The target was a cupin domain-containing protein from Streptomycetaceae.

Target sequence: MNSDSDLQIAGDILEVQHLLQPAREHPSTVSEFVGLARSIAADRTRWAGLVRYDTTTRWYHRLQTGPGYEVWLLSWVPGQGSGRHDHGRSAGVLTVLEGELTEHTERGHQALGAGAQRAFAPGYVHEVVNDSLEPAVSLHIYYPGLTEMPMHAAQCAPTAVDVVPA

Starting binder sequence: MLTPQEVFDLMDDYDQRAVEKAFELAPGTVSPEQAFFILVKNVLKVAGYEFGYLIDGDDFYIELSEKALRQIRERKAAEQ

Predicted structure:
Amino acid sequence: MNSDSDLQIAGDILEVQHLLQPAREHPSTVSEFVGLARSIAADRTRWAGLVRYDTTTRWYHRLQTGPGYEVWLLSWVPGQGSGRHDHGRSAGVLTVLEGELTEHTERGHQALGAGAQRAFAPGYVHEVVNDSLEPAVSLHIYYPGLTEMPMHAAQCAPTAVDVVPA
Amino acid sequence: MLTPQEVFDLMDDYDQRAVEKAFELAPGTVSPEQAFFILVKNVLKVAGYEFGYLIDGDDFYIELSEKALRQIRERKAAEQ
């Protein structure tokens, strides 16, 4: 009788990290946000019917919010870009859902096709652009939430019309 | 200076289809003329052509560099 409860952790201490850490009720790590983005991407019924496009600015839609994070859906007609930016104190996970985006950094650039994911630490500077001839769709998770970034130049200024490329 | 339609007509079929597809997907937050101009500019940028542009009231113009004019004509001719 007397010690049944004392056995719950004895023999498996080296293998019981999951029992010593209570399950979190919501995502809070980069691995968990990468997983959340993948689960949303895999279930097209959660996003594909919402997608719209805008010629003057990237289209964006806040898909969901949770404790300490936001999930955004963006679309990009050919040539639309974010401009060079960082995410302030927020970390981020970018997932390409359709088409292709190109990330530009000080080290060069790389193409990100459908399914590709990139995680960004706070303060990381880059530019993301649709350098392809097909429309693209992407999913962005920010933690903590980055309500200011989705409202950047996309709502406030005509981006493609007022920019002189040369 | 060329109009957006004149530039569009110089593009190869692949670039023209890109303009048309995006135009069909993104109805109506600006005039059709402005939307077409934006999309032609975007496709020129993606395809790597050097150009400038001018907006004069409701009129839109694009100036391709001499190099870009040569390149776009070469690509169009190579299609045929």

All structures and effects described here were predicted by computation, and none was measured.

The first design changed the starting binder, which served as the baseline, by I to T at position 38 and L to D at position 39. All told, the variant was predicted to bind far more weakly. It had no reliable bound structure. Binder I38 had only grazed target T55 and T56, but L39 had rested against target T55 and V77, where a charged aspartate would probably be costly to bury.

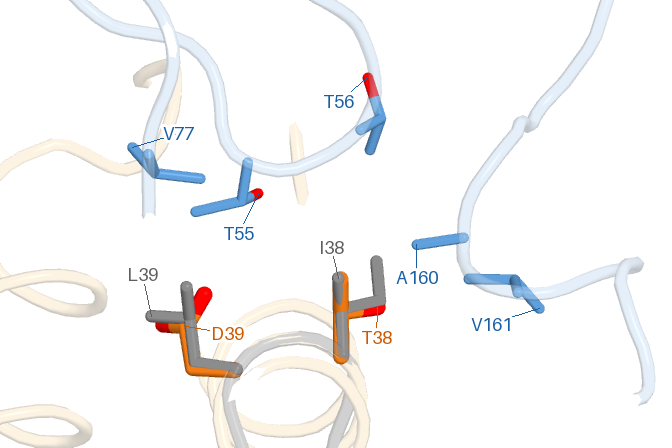
I to T at 38 and L to D at 39 on the baseline pose near target T55, T56 and V77, with old side chains gray, new ones orange and target residues blue. Each close-up shows one of several predicted models, with close polar atoms joined by dashes; the text counts only contacts that most of the models share.

The next design combined D to L at position 15, L to V at 39, K to L at 45 and I to K at 55. With these mutations, the modelled binder held the target far less firmly. Its placement became uncertain. Of the replaced residues, only L39 had made substantial contact, and the shorter valine may have fallen short of target T55 and V77.

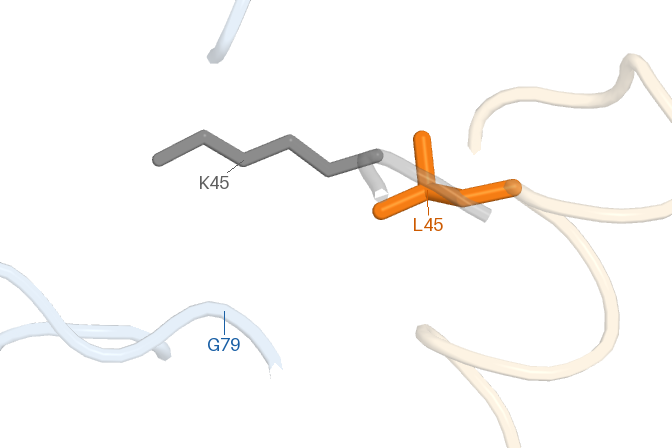
K to L at 45 on the baseline pose, beside target G79.

For predicted binding, A to T at position 26, T to K at 29, N to F at 42 and V to I at 43 were together very harmful. No dependable complex emerged. Binder T29 had hydrogen-bonded to target D54, and N42 to the backbone of target P78. A phenylalanine side chain cannot make the latter bond, although any of the four mutations could have contributed.

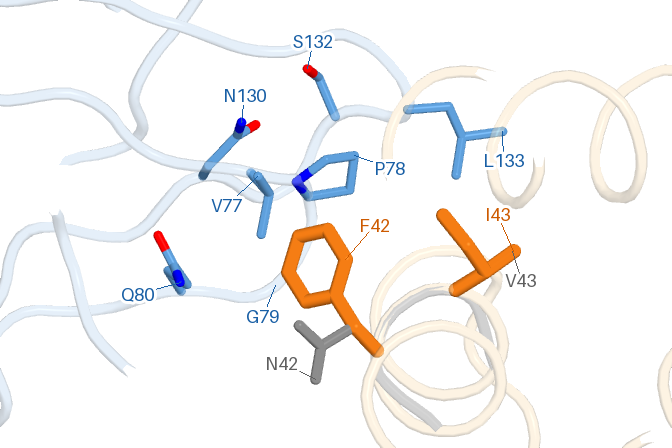
N to F at 42 and V to I at 43 on the baseline pose, near target P78, G79 and L133.

Pairing I to L at position 38 with N to T at 42 sharply reduced the computed affinity. The binding mode was left unresolved. Threonine is polar but shorter than asparagine, and perhaps could not reach the backbone of target P78.

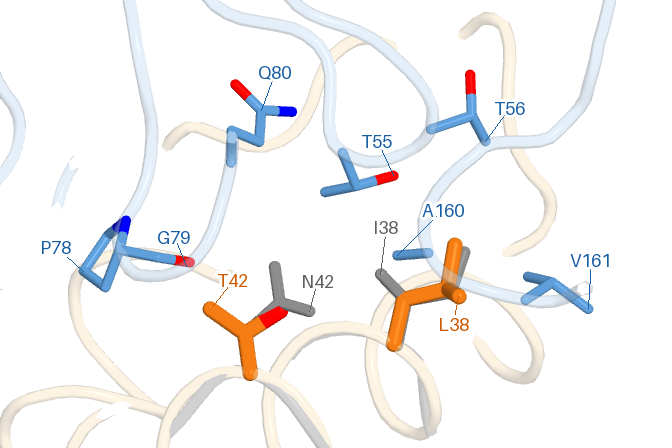
N to T at 42 and I to L at 38 on the baseline pose, near target T55, T56, P78 and G79.

A design with L to Q at position 39 and V to S at 46 was predicted to bind much more weakly. It found no settled position. Binder V46 had nestled among target P78, D131, S132 and L133, so both mutations put polar groups where nonpolar side chains had covered the target.

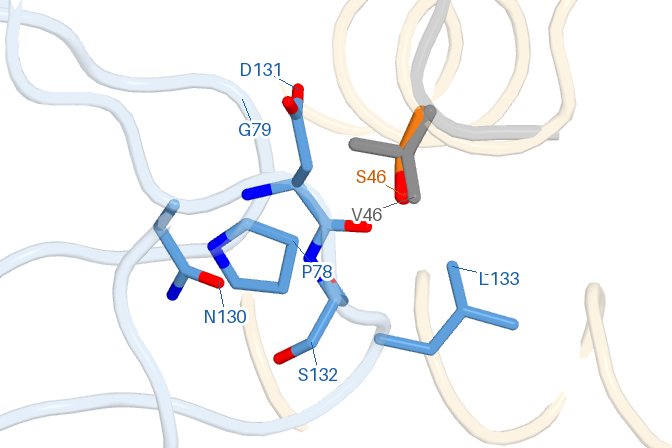
V to S at 46 on the baseline pose, among target P78, D131, S132 and L133.

With L to Q at position 25 and F to M at 51, the binder's predicted hold was far looser. The complex could not be modelled with confidence. Binder L25 had lain against the rings of target Y53 and P135, a surface likely to prefer a hydrocarbon to an amide. Binder F51 had no consistent target contact, so any effect there was presumably indirect.

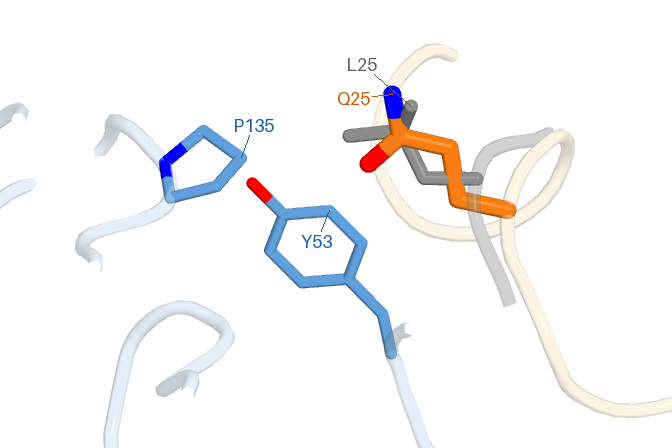
L to Q at 25 on the baseline pose, beside target Y53 and P135.

The combination of A to V at position 26 and V to A at 46 was very harmful to modelled binding. Its bound arrangement was uncertain. Valine may have crowded target Y53 and D54, which binder A26 had touched, while alanine may have left a gap beside target P78 and L133.

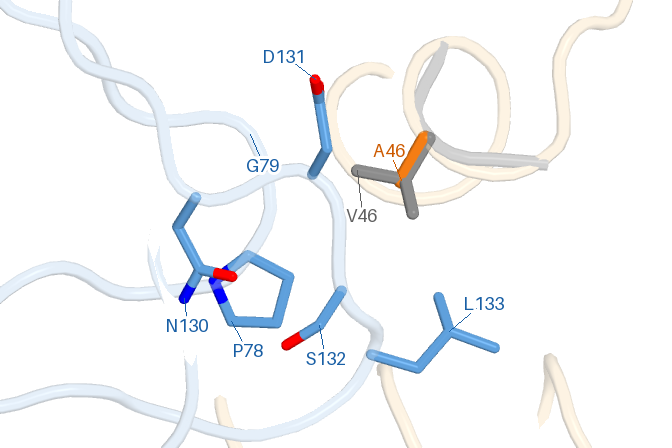
V to A at 46 on the baseline pose, near target P78 and L133.

Together, Y to F at position 14, A to L at 26, Q to R at 34 and I to L at 55 greatly lowered the expected affinity. No trustworthy structure resulted. Binder Y14 had touched target L133, while Q34 and I55 had no stable partners on the target. Added bulk at 26 was again a possible cause.

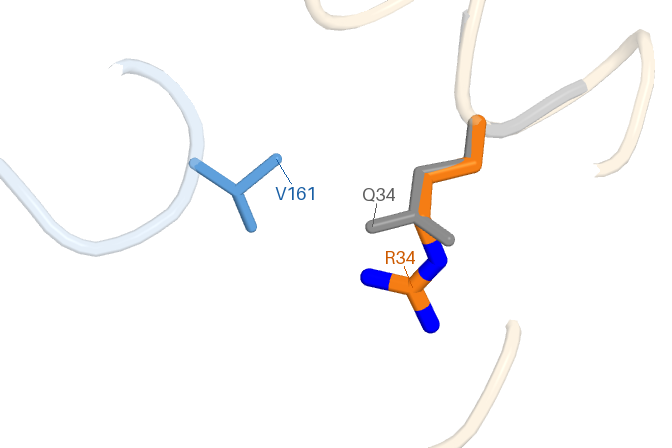
Q to R at 34 on the baseline pose, near target V161.

The variant with L to V at position 39 and V to F at 46 was predicted to bind far more weakly. It too lacked a clear placement. Both replacements were hydrophobic, which suggested that shape mattered as well: phenylalanine may have been too large for the niche by target P78, or valine too short for target V77.

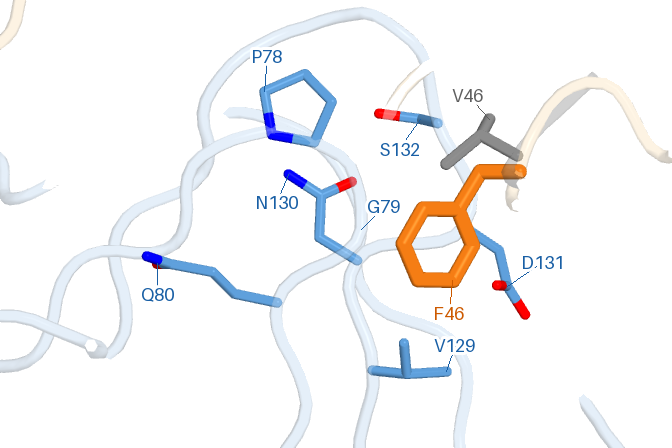
V to F at 46 on the baseline pose, near target P78, D131 and S132.

With Y to I at position 14, N to T at 42, F to V at 51 and Y to W at 53, the modelled binder gripped much less firmly. Its position was poorly defined. Besides replacing N42, this design removed the hydroxyl of the binder's own Y53, a residue that had hydrogen-bonded to the backbone of target V163 and touched target P165.

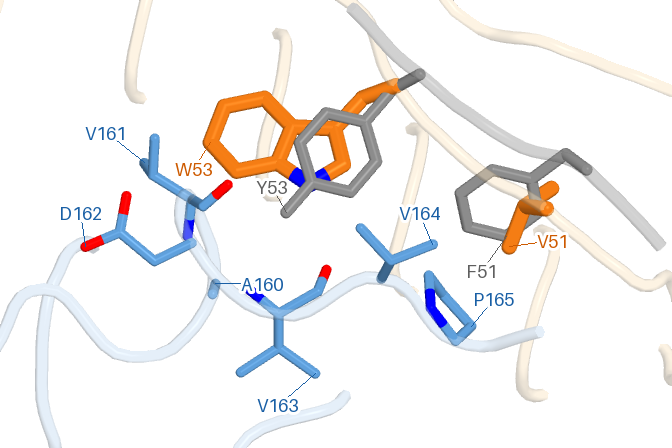
Y to W at 53 and F to V at 51 on the baseline pose, near target V163 and P165.

For predicted binding, K to Y at position 21 with F to M at 51 was severely harmful. There was no credible complex to inspect. Binder K21 had formed a salt bridge with target E134 while lying along P135, and an uncharged tyrosine could not supply that pairing.

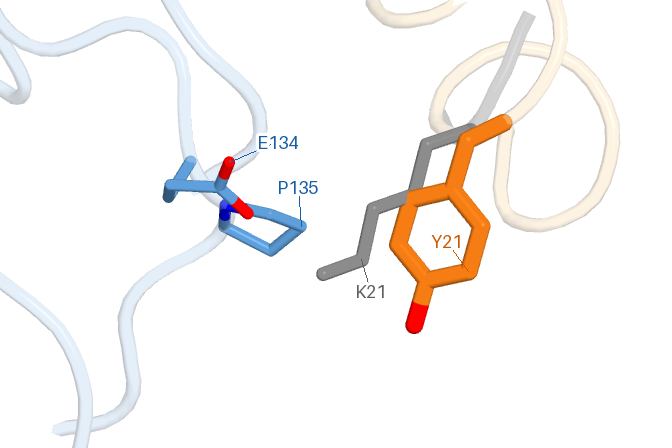
K to Y at 21 on the baseline pose, beside target E134 and P135.

Combining I to L at position 38, N to I at 42, V to D at 43 and I to V at 55 caused a large fall in computed affinity. The bound structure was again unreliable. Plausibly, both the loss of the amide facing target P78 and a new charge against nonpolar target L133 were unfavorable. The starting binder remained the baseline.

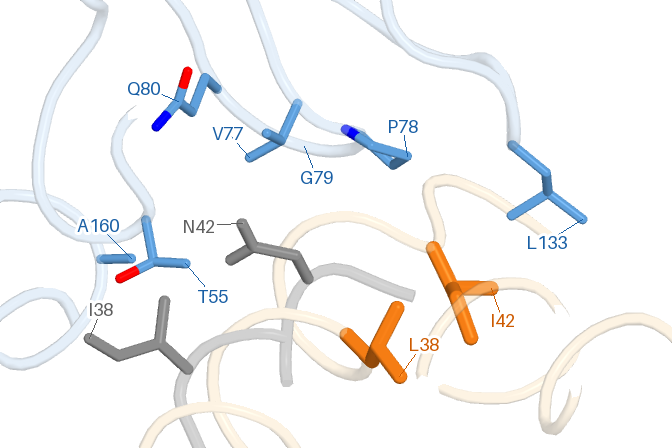
N to I at 42 and I to L at 38 on the baseline pose, near target T55, P78 and G79.

All told, the design with Y to D at position 14 and I to R at 38 was predicted to bind about as well as the baseline. Binder D14 only brushed target L133, while R38 settled against target T56 and K45 gained a hydrogen bond to the backbone of target G79. Binder V30 and V43 lost their contacts with target T56 and L133, respectively. Gains and losses may have cancelled, and the mutations were not kept.

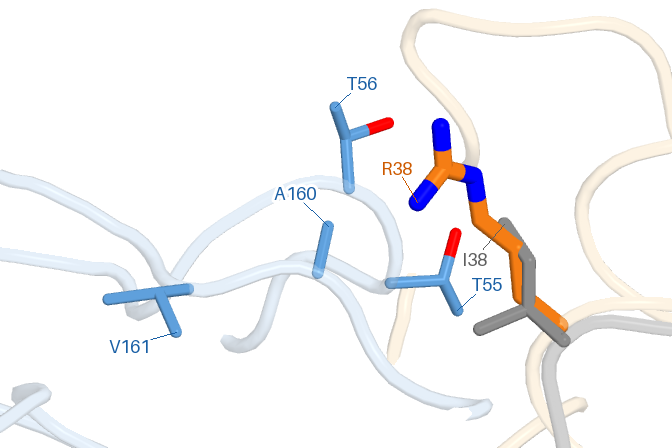
I to R at 38, near target T55 and T56.

With Y to E at position 14 and A to S at 18, the binder was predicted to hold the target more firmly. Both new residues stayed against target L133, and the small hydroxyl of S18 added a hydrogen bond to its backbone. Glutamate, being longer than aspartate, could presumably still lay its methylene groups on the leucine. Elsewhere, binder A26 gained contact and a backbone hydrogen bond with target T55, while V43 lost touch with target L133. This design became the baseline.

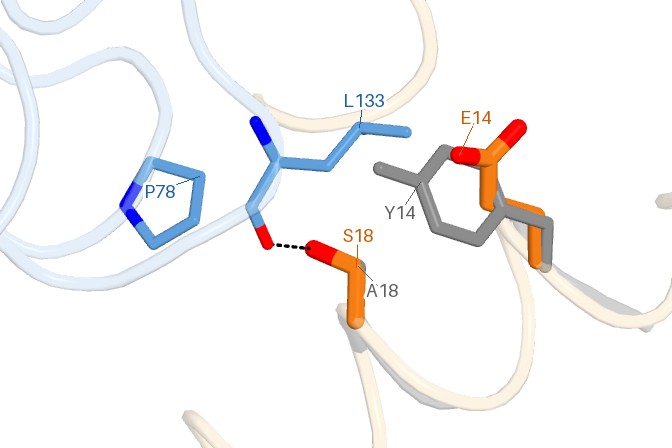
A to S at 18 and Y to E at 14, near target P78 and L133.

For modelled binding, L to I at position 25, A to S at 26, A to Q at 35 and A to R at 47 were jointly beneficial. Binder I25 preserved the nonpolar contact with target Y53 and P135, and S26 and Q35 each added a hydrogen bond to target T55. Serine may have fitted where threonine, valine and leucine seemed not to because it is small and unbranched. Binder R47 merely skimmed target L133, V43 regained that residue, and L39 lost target V77. All four mutations entered the baseline.

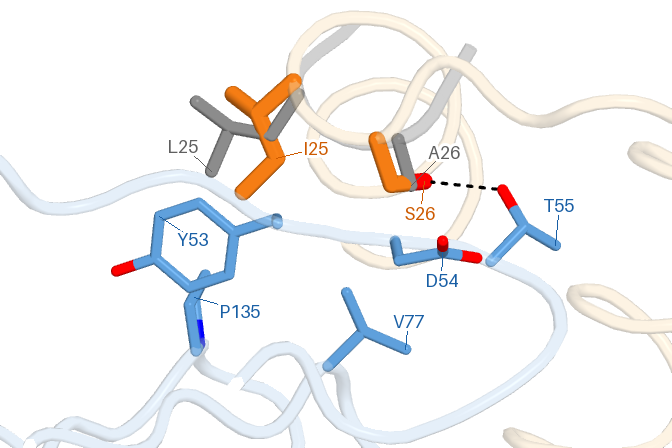
A to S at 26 and L to I at 25, near target Y53, D54, T55 and P135.

The pair K to R at position 21 and N to L at 42 reduced the predicted affinity. Binder R21 kept the salt bridge to target E134 and the contact with P135. L42, however, touched only target G79, giving up both the hydrogen bond and the contact with P78, and binder V43 slipped from target L133. Position 42 was thus the likelier cause, and the baseline stood.

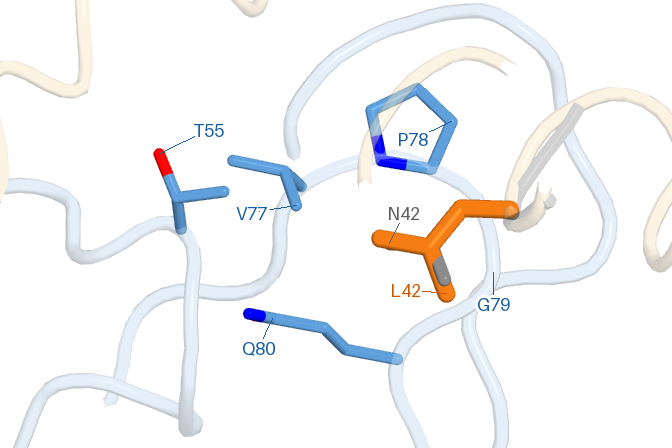
N to L at 42, near target P78 and G79.

The design with P to I at position 27 and T to K at 29 was predicted to bind more strongly. Binder P27 had scarcely met the target, whereas I27 lay against target R52 and D54 and made a backbone-to-backbone hydrogen bond with target Y53. Replacing proline frees a backbone NH, which may explain that bond. Binder T29 had by then lost its steady contact, and K29 formed a salt bridge with target D54, although S26 gave up contacts with target D54 and T55. Both mutations joined the baseline. Lysine at 29 had also appeared in the third design, whose predicted loss therefore probably arose from its other mutations or its different context.

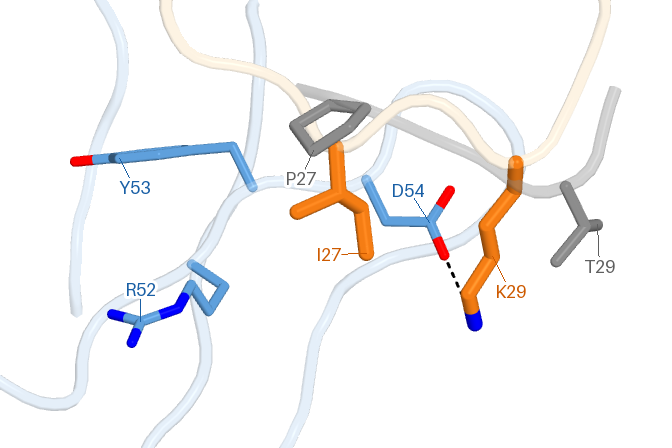
P to I at 27 and T to K at 29, beside target R52, Y53 and D54.

With I to M at position 25, I to P at 38, E to N at 50 and I to V at 55, the modelled binder held the target less firmly. Binder M25 still met target Y53 and P135, P38 touched target T55, and Q35 gained a backbone hydrogen bond there, while positions 50 and 55 stayed out of steady contact. However, binder K29 fitted less closely against target D54, and V46 lost target P78. Proline may have distorted its helix, though the contacts did not establish a cause. These mutations were dropped.

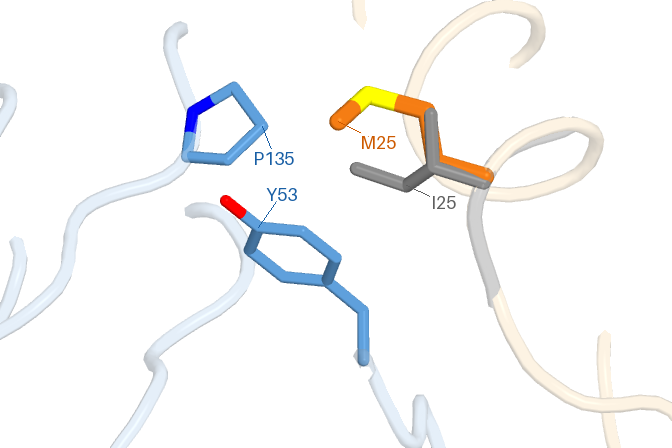
I to M at 25, beside target Y53 and P135.

The best design was therefore the baseline carrying E14, S18, I25, S26, I27, K29, Q35 and R47. It had a confidently modelled interface and was predicted to bind far more strongly than the starting binder.

Final binder sequence: MLTPQEVFDLMDDEDQRSVEKAFEISIGKVSPEQQFFILVKNVLKVRGYEFGYLIDGDDFYIELSEKALRQIRERKAAEQ

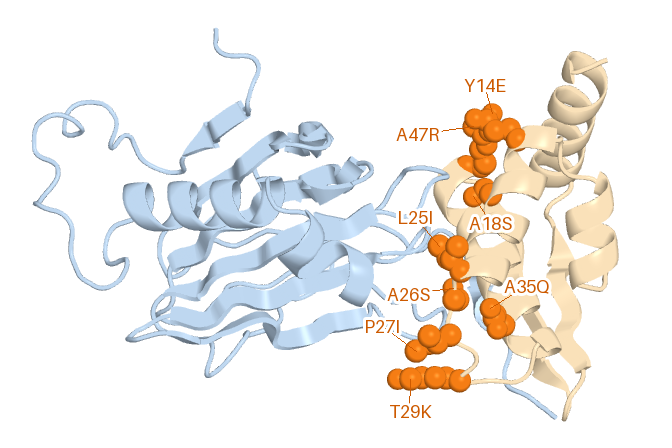
The whole final complex, with the target pale blue, the binder pale orange and side chains that differ from the start as orange spheres.

The predictions favored a binder that covered this target's loops with closely sized nonpolar side chains: isoleucine or leucine at 25 against target Y53 and P135, leucine at 39 against target T55 and V77, and valines at 43 and 46 by target L133. Around these, they favored serine at 18 and asparagine at 42, bonded to the target backbone at L133 and P78, with lysines at 21 and 29 pairing with target E134 and D54. Isoleucine at 27 added contact with target R52 and a backbone bond to Y53. Glutamate at 14, serine at 26 and glutamine at 35 also suited the interface, though the hydrogen bonds of the latter two to target T55 did not persist in the final model.

The predictions disfavored replacing binder L39, N42 or V46, enlarging position 26 beyond serine, removing the positive charge at 21, and placing polar groups at the nonpolar contacts. Because every design carried several mutations, these preferences remained inferences from combinations.